The target was a polymer-forming cytoskeletal protein from a Planctomycetaceae bacterium, or possibly one domain of it: MNSPLEICEERALLSGFAIYPQPAQVAVETPSKNEEVSVAGVPPADFSGTWKLATSEGLVNADIGQDGKKLEIVLNHDGTILPATGKVKGVTFKARIKTEILGYKVRGKIKSELTGPVTMVGNIVVTAQGAIPKIETPFTGVRV

The starting design was a minibinder of 84 residues: MEEAIREAYRKIKARAKNVKFKMENDDAEIRFEFKGRRYAIFVIHARGLYFLMVWNGKKFPRSVQGSESEIISNLREAVRSILQ

Here is the predicted structure of the unmutated complex.
Amino acid sequence: MNSPLEICEERALLSGFAIYPQPAQVAVETPSKNEEVSVAGVPPADFSGTWKLATSEGLVNADIGQDGKKLEIVLNHDGTILPATGKVKGVTFKARIKTEILGYKVRGKIKSELTGPVTMVGNIVVTAQGAIPKIETPFTGVRV
Amino acid sequence: MEEAIREAYRKIKARAKNVKFKMENDDAEIRFEFKGRRYAIFVIHARGLYFLMVWNGKKFPRSVQGSESEIISNLREAVRSILQ
């Protein structure tokens, strides 16, 4: 007989969303800001791989594909899938979440900085207009 | 590692509120409230190493990595320090 404590079923990031249909190839990106990193001349860091992110809302899996400076990210928190796209500048990246779940538009931002060969730190912000308030969580990630 | 994580969970469960525990394969999280403060403890196994992350309601103050025995020791100390 195990503990009466159950697995966390209440997803704080996207409360009320159960199944995430995969959106077709999302190519929409917001114009990048002029946040310039004066560490120019450094090749883009390698963020590719499978990451486990410790967040205030629990563990989040992140699969990151990278082609040069371009990133394609798939976040998975307890079965809730959030695709994101972004770009690397030096040892940091910024990415945007832009998708739709159960008719609600989900938007978000991910910012991160590599802190070692297999570690990163950052912040995730997510909103689902009309469904949940803004959720913002720092994270520490480990590349598996 | 699993036994050390379950030991930590039992100690936390006995004294803390709103305890949430999840262990999946080689990873574990324990989130809880103690004396009005939210905490989260994560153990992640990757690349032949263990990583311990402890959040005390403000920020992630650190990530400690090491062997299984090193992380078990750090986990026990973190629990003891939080619950003292």

The site lay across neighboring strands of the target and their adjoining loops. One stretch ran from Lys52 and Ala54 through a loop, Thr55 to Gly58, and on to Leu59. Another ran from Pro138 to the terminal Val144, while Asp78 and Val118 contributed from other loops. The binder faced this surface with four strands. Its first two carried the charged Lys22, Asp27, Glu29 and Arg31, and its third and fourth the largely nonpolar Phe42, Ile44, Ala46, Phe51, Met53 and Trp55. Arg47 and Phe60 reached the target from binder loops.

The structures described here were modeled, and every effect on binding is a prediction drawn from them, not a measurement. Each step made one mutation in the parent, the best design up to that point, and was compared with it.

In step 1, F60Y left predicted binding about the same. The binder's Phe60 had rested against the target's Ala54 and Thr55. With the binder repositioned, the tyrosine lay against Val121, Gly122 and Pro138 instead, and the neighboring binder residue Pro61 reached the target's Thr140. One patch of contact had apparently been traded for another of similar worth, and the starting design remained the parent.

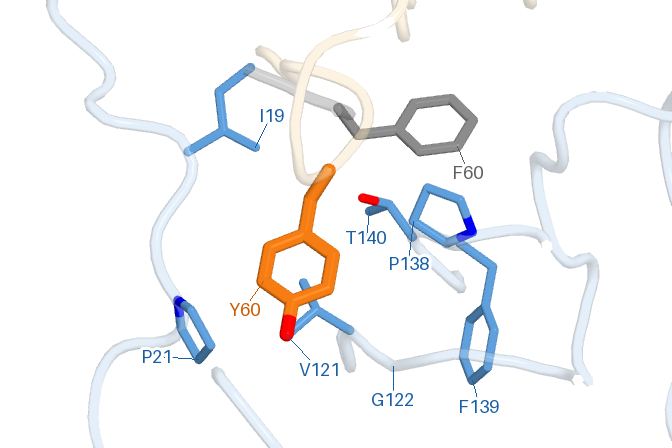
F60Y, with the old side chain in gray, the new one in orange and target residues, including Val121, Gly122 and Pro138, in blue. The close-ups each come from a single predicted structure, whose polar contacts are dashed; some don't hold up in repeat predictions, and the text doesn't count them.

Step 2, M53T, was computed to be strongly unfavorable. Met53, on the binder's fourth strand, had lain across the target's Ala54 and Thr140. Threonine still touched Ala54 but met Thr140 through a hydrogen bond, and the binder moved so that its Phe42 reached the target's Thr55. A short polar side chain probably could not replace the nonpolar surface of methionine, even with a partner for its hydroxyl.

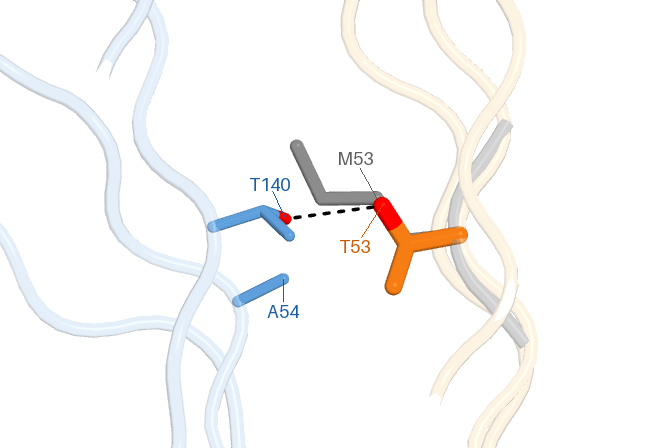
M53T beside the target's Ala54 and Thr140.

A40P, in step 3, probably weakened predicted binding. Neither alanine nor proline at this position in the third strand made a lasting contact with the target, although the binder shifted and its Trp55 met the target's Thr55. Any cost was presumably indirect: proline lacks the backbone amide hydrogen used in strand pairing and may have disturbed the sheet. Ala40 was retained.

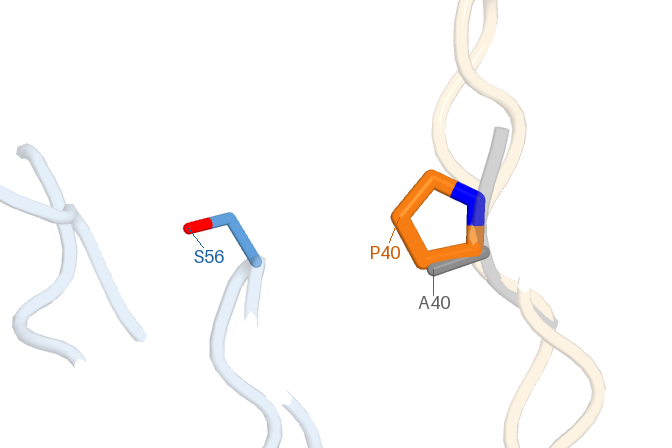
A40P with the target's Ser56.

With F42E in step 4, the design was probably less likely to bind, by the model. Phe42, also on the third strand, had covered the target's Ala54, Gly58 and Leu59. Glutamate kept those neighbors and added hydrogen bonds to the backbone of Thr55 and Leu59. In the altered pose, the binder's Trp55 also bonded to the backbone of the target's Thr55 and touched Pro138. These additions may not have repaid the loss of the ring and the cost of drawing a charge out of water.

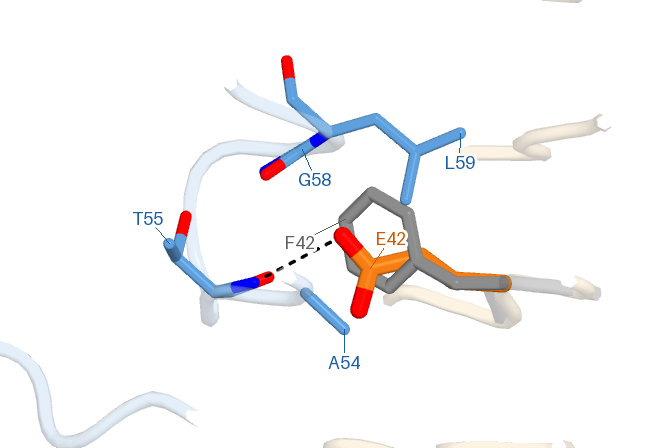
F42E among the target's Ala54, Thr55, Gly58 and Leu59.

Step 5 introduced M53N, and predicted binding was weaker. Like threonine, asparagine stayed against the target's Ala54 and replaced methionine's packing against Thr140 with a hydrogen bond. The binder resettled with its Phe60 against the target's Phe139 and Thr140. The result again suggested that nonpolar contact was worth more at position 53 than a hydrogen bond, though the contacts did not establish why the penalty was smaller than with threonine.

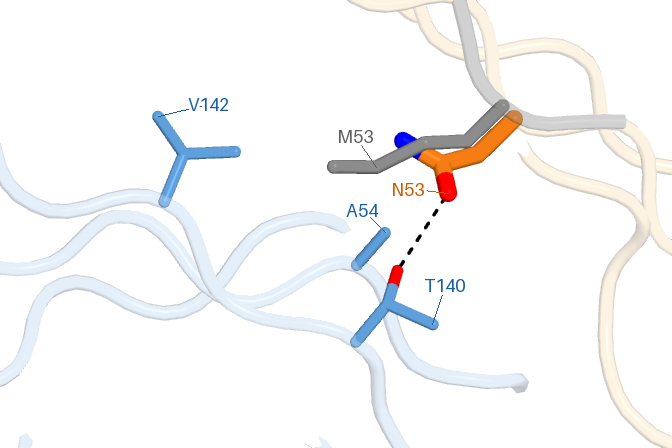
M53N with the target's Ala54, Thr140 and Val142.

The charge reversal K22E, in step 6, made predicted binding much weaker. Lys22, on the binder's first strand, had formed a salt bridge with Asp78 in a target loop. Glutamate put a negative charge near that same carboxylate, and the binder changed position. Turning an attraction into a repulsion was the likely cause, and the lysine stayed.

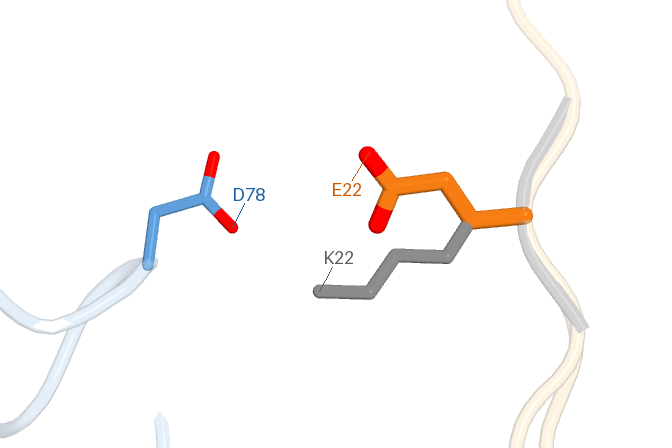
K22E opposite the target's Asp78.

In step 7, A46I was computed to be highly unfavorable. The binder's Ala46, at the end of the third strand, had touched the target's Val144, and isoleucine reached both Val144 and Val142. The binder moved, however, and although its Trp55 gained Pro138, its Arg47 lost both its contact with Val118 and its hydrogen bond to the backbone of Arg143. The larger, branched side chain seems to have made its own contacts at its neighbor's expense.

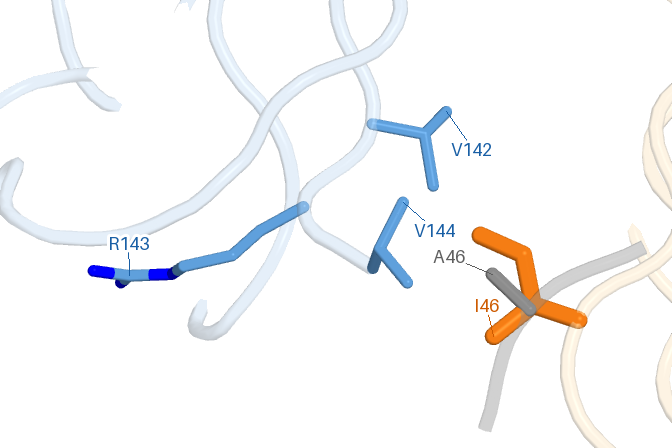
A46I next to the target's Val142, Arg143 and Val144.

Step 8, M53I, was computed to be roughly neutral. Isoleucine lay against the target's Ala54 and Thr140 just as methionine had, while a change of pose brought the binder's Trp55 to the target's Thr55 and Pro138. Isoleucine and threonine both branch close to the backbone, so branching alone was unlikely to explain the earlier penalty. Position 53 appeared to need nonpolar bulk more than one particular shape. With no gain, the parent kept Met53.

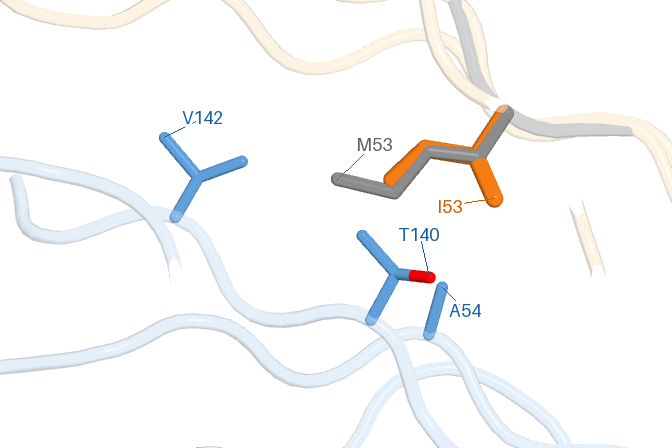
M53I with the target's Ala54, Thr140 and Val142.

After R47K in step 9, the design was less likely to bind, by the model. From its loop, the binder's Arg47 had lain against the target's Val118 and Val144 and hydrogen-bonded to the backbone of Arg143, despite the like charge of that residue. Lysine only grazed Val144, and the binder shifted, bringing its Phe60 to the target's Phe139. Since the positive charge was conserved, the reach and broad guanidinium group of arginine were probably what mattered.

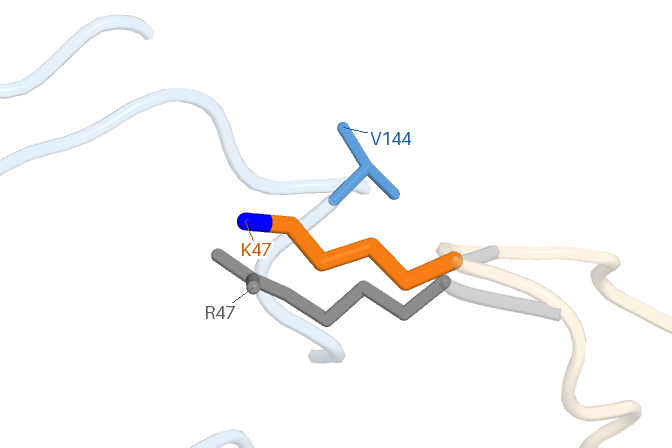
R47K near the target's Val144.

Predicted binding was far weaker with A28E, the mutation of step 10. Ala28, on the binder's second strand, had only brushed the target's Leu59, and glutamate made no persistent contact. The binder rearranged, its Asp27 touching Leu59 and its Trp55 touching Pro138 and hydrogen-bonding to Thr137. These contacts did not explain the loss. Because side chains alternate sides along a strand, the glutamate may have pointed into the binder's own core, where a charge would fit poorly.

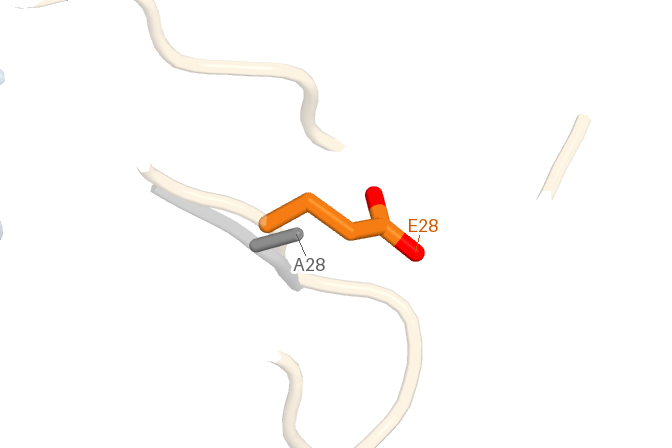
A28E, with no target residue near enough to be drawn.

Step 11 brought I44W, which was computed to be very unfavorable. Ile44, on the binder's third strand, had fitted against the target's Lys52 and Leu59, where the hydrocarbon stem of the lysine and the leucine offered nonpolar surface. The tryptophan variant could not be placed reliably on the target, so its contacts were unknown. The indole may simply have been too large for the space.

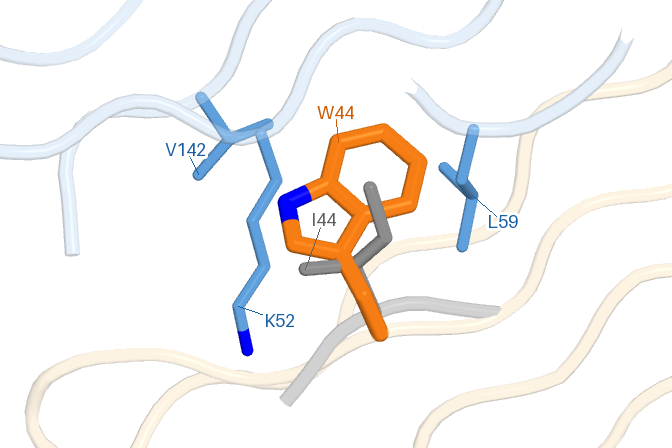
I44W laid onto the parent's pose, with the target's Lys52, Leu59 and Val142.

F42H, in step 12, left the design much less likely to bind, by the model. Histidine kept phenylalanine's contacts with the target's Ala54 and Gly58 and hydrogen-bonded to the backbone of Thr55, but it no longer reached Leu59. As the binder moved, its Met53 lost Thr140 and its Trp55 gained Pro138. A smaller, more polar ring apparently covered this patch poorly, and the loss of Leu59, which glutamate had retained, may have contributed.

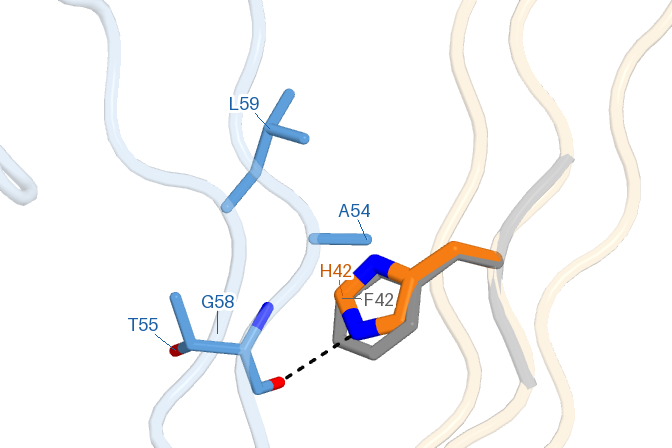
F42H with the target's Ala54, Thr55, Gly58 and Leu59.

In step 13, E29F greatly weakened predicted binding. Glu29, on the binder's second strand, had lain against the target's Gly58 and hydrogen-bonded to the backbone of Leu59. Phenylalanine found no stable contact in the shifted complex. Exposed backbone offers polar groups that a carboxylate can engage and a phenyl ring cannot, which plausibly accounted for the loss.

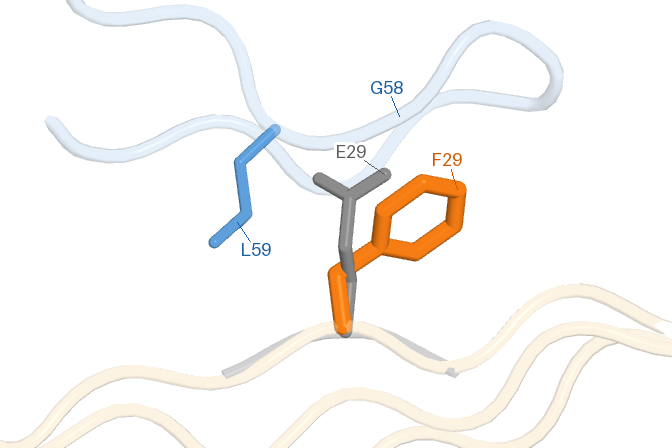
E29F near the target's Gly58 and Leu59.

Step 14 tested I44F, and predicted binding was much weaker. Phenylalanine kept isoleucine's partners, the target's Lys52 and Leu59, and extended to Leu53, Ala54 and Val142. The binder also moved, with its Phe60 meeting the target's Phe139. Taken with the tryptophan result, this suggested that the wider contact reflected crowding, and that a compact aliphatic side chain suited position 44 better than a rigid ring.

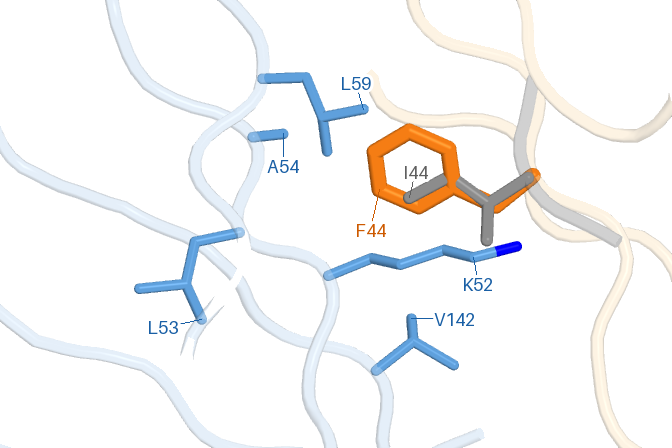
I44F among the target's Lys52, Leu53, Ala54, Leu59 and Val142.

D27L, in step 15, was computed to be strongly unfavorable. Asp27, on the binder's second strand, had rested against the target's Lys52 and formed a salt bridge with it. Leucine, similar in shape but uncharged, touched Leu59 instead, and in the new pose the binder's Phe60 reached Phe139 and Thr140. The added nonpolar contact apparently could not make up for depriving the target's lysine of its acidic partner.

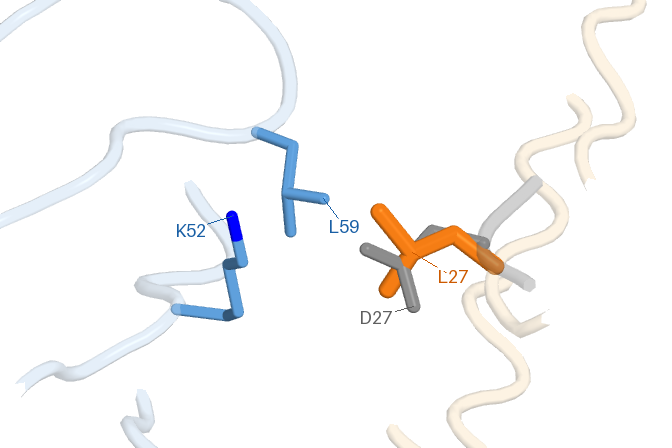
D27L with the target's Lys52 and Leu59.

With F60K in step 16, predicted binding was weaker. The binder's Phe60 had leaned on the target's Ala54 and Thr55, whereas lysine held no consistent contact once the binder had shifted. Tyrosine had been tolerated here by finding other neighbors. This loop position therefore seemed to benefit from a ring that could settle against the target, while a flexible, charged side chain tended to stay in water.

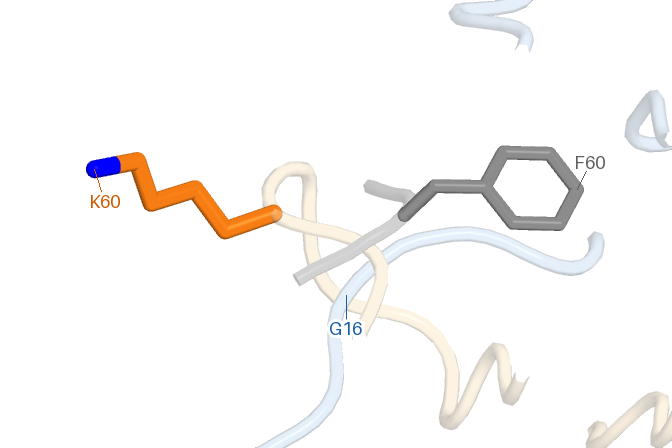
F60K with the target's Gly16.

Step 17, W55Y, was computed to be favorable. Trp55, on the binder's fourth strand, had touched the target's Ser56. Tyrosine preserved that contact and, with an adjustment of the pose, added Pro138. Aromatic rings often stack well against proline, but tryptophan had also reached Pro138 in several variants that brought no gain, so this contact alone was an incomplete explanation. The smaller ring may have spanned Ser56 and Pro138 with less disturbance elsewhere. This variant became the parent.

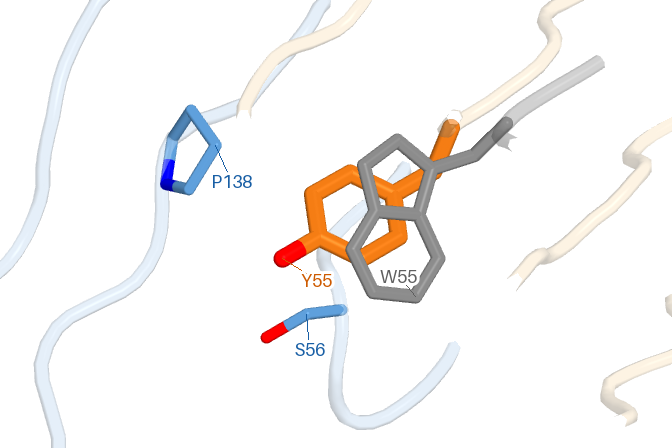
W55Y with the target's Ser56 and Pro138.

In step 18, F51H was added to that parent, and predicted binding was stronger. Phe51, also on the binder's fourth strand, had lain against the target's Val142, and histidine did the same. The unchanged partner gave no clear reason for the gain, although the pose did move. A smaller, more polar ring may have suited this position or let the neighboring side chains seat better. The design carrying both W55Y and F51H became the parent.

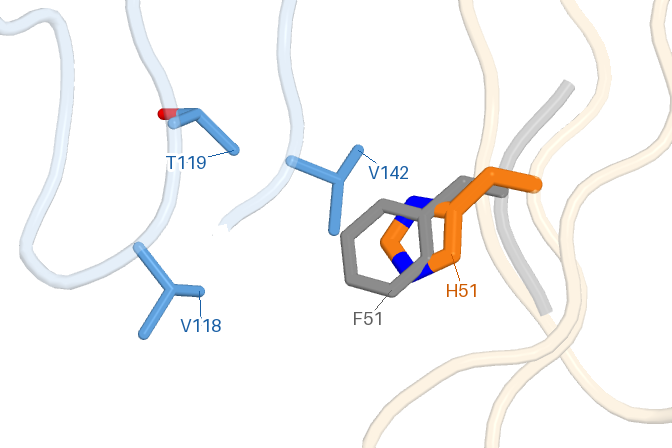
F51H with the target's Val118, Thr119 and Val142.

F42N, in step 19, made the design far less likely to bind, by the model. In this parent, the binder's Phe42 spanned the target's Ala54, Thr55, Gly58 and Leu59, of which asparagine retained only Leu59. As the binder shifted, its Ile44 lost Leu59, its Phe60 lost Ala54, and its Arg47 lost a hydrogen bond to the backbone of Val144. New contacts from the binder's Pro61 to Pro138 and from its Ser63 to Thr140 did not compensate. As with the other polar replacements, the broad nonpolar ring was probably missed, and here it also seemed to have been holding its neighbors in place. Phe42 was kept.

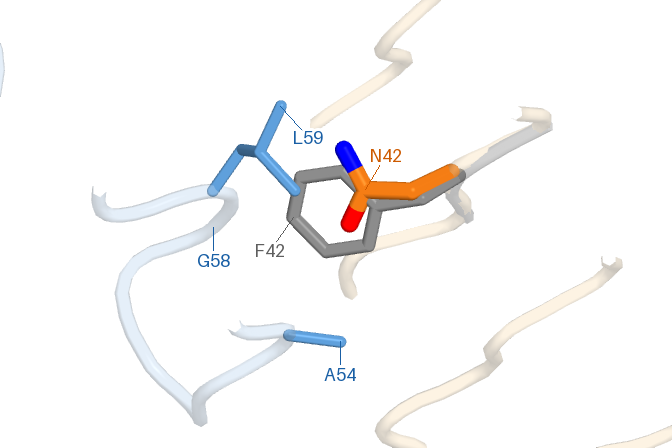
F42N with the target's Ala54, Gly58 and Leu59.

The best design overall was that of step 18, which differed from the start by W55Y and F51H: MEEAIREAYRKIKARAKNVKFKMENDDAEIRFEFKGRRYAIFVIHARGLYHLMVYNGKKFPRSVQGSESEIISNLREAVRSILQ

Its predicted binding was much stronger than that of the starting design, and its interface was modeled with confidence. Some of the differences involved binder residues that had never been mutated. Arg38 now formed a salt bridge with the target's Glu57 and a hydrogen bond to the backbone of Ser56, while Arg47 bonded to the backbone of Val144 in place of Arg143. Met53 extended to the target's Val142, and Phe60 to Pro138, Phe139 and Thr140.

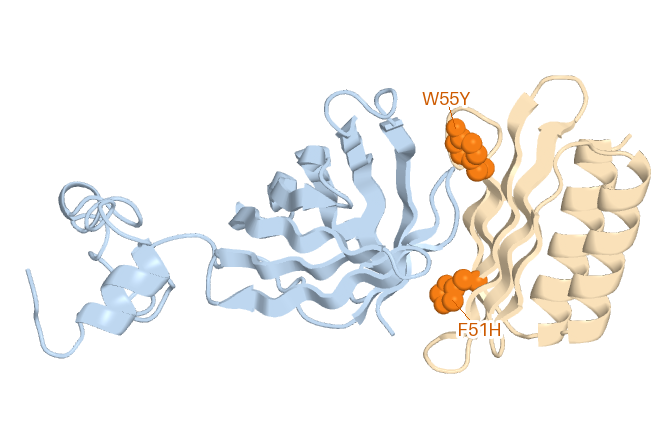
The final complex, with the target in pale blue, the binder in pale orange and the side chains changed by F51H and W55Y as orange spheres.

For this target, the predictions favored a closely fitted nonpolar center on the binder: phenylalanine at position 42 over the target's Ala54, Gly58 and Leu59, a compact isoleucine at 44 against Lys52 and Leu59, and methionine or isoleucine at 53 over Ala54 and Thr140. Around it they favored single rings, with tyrosine at 55 against Ser56 and Pro138, histidine at 51 against Val142, and phenylalanine or tyrosine at 60. They also favored specific polar pairings, namely the binder's Lys22 with the target's Asp78, Asp27 with Lys52, and Glu29 with the backbone of Leu59. Near the target's C-terminus, they preferred a small alanine at binder position 46 followed by arginine at 47.

The predictions weighed against polar replacements at binder positions 42 and 53, even those that made hydrogen bonds, and against extra bulk at 44 or 46. They likewise disfavored reversing the charge at 22, replacing the acids at 27 and 29 with nonpolar residues, and using lysine at 47 or 60. Positions with little direct contact also called for care, since glutamate at 28, and probably proline at 40, weakened predicted binding.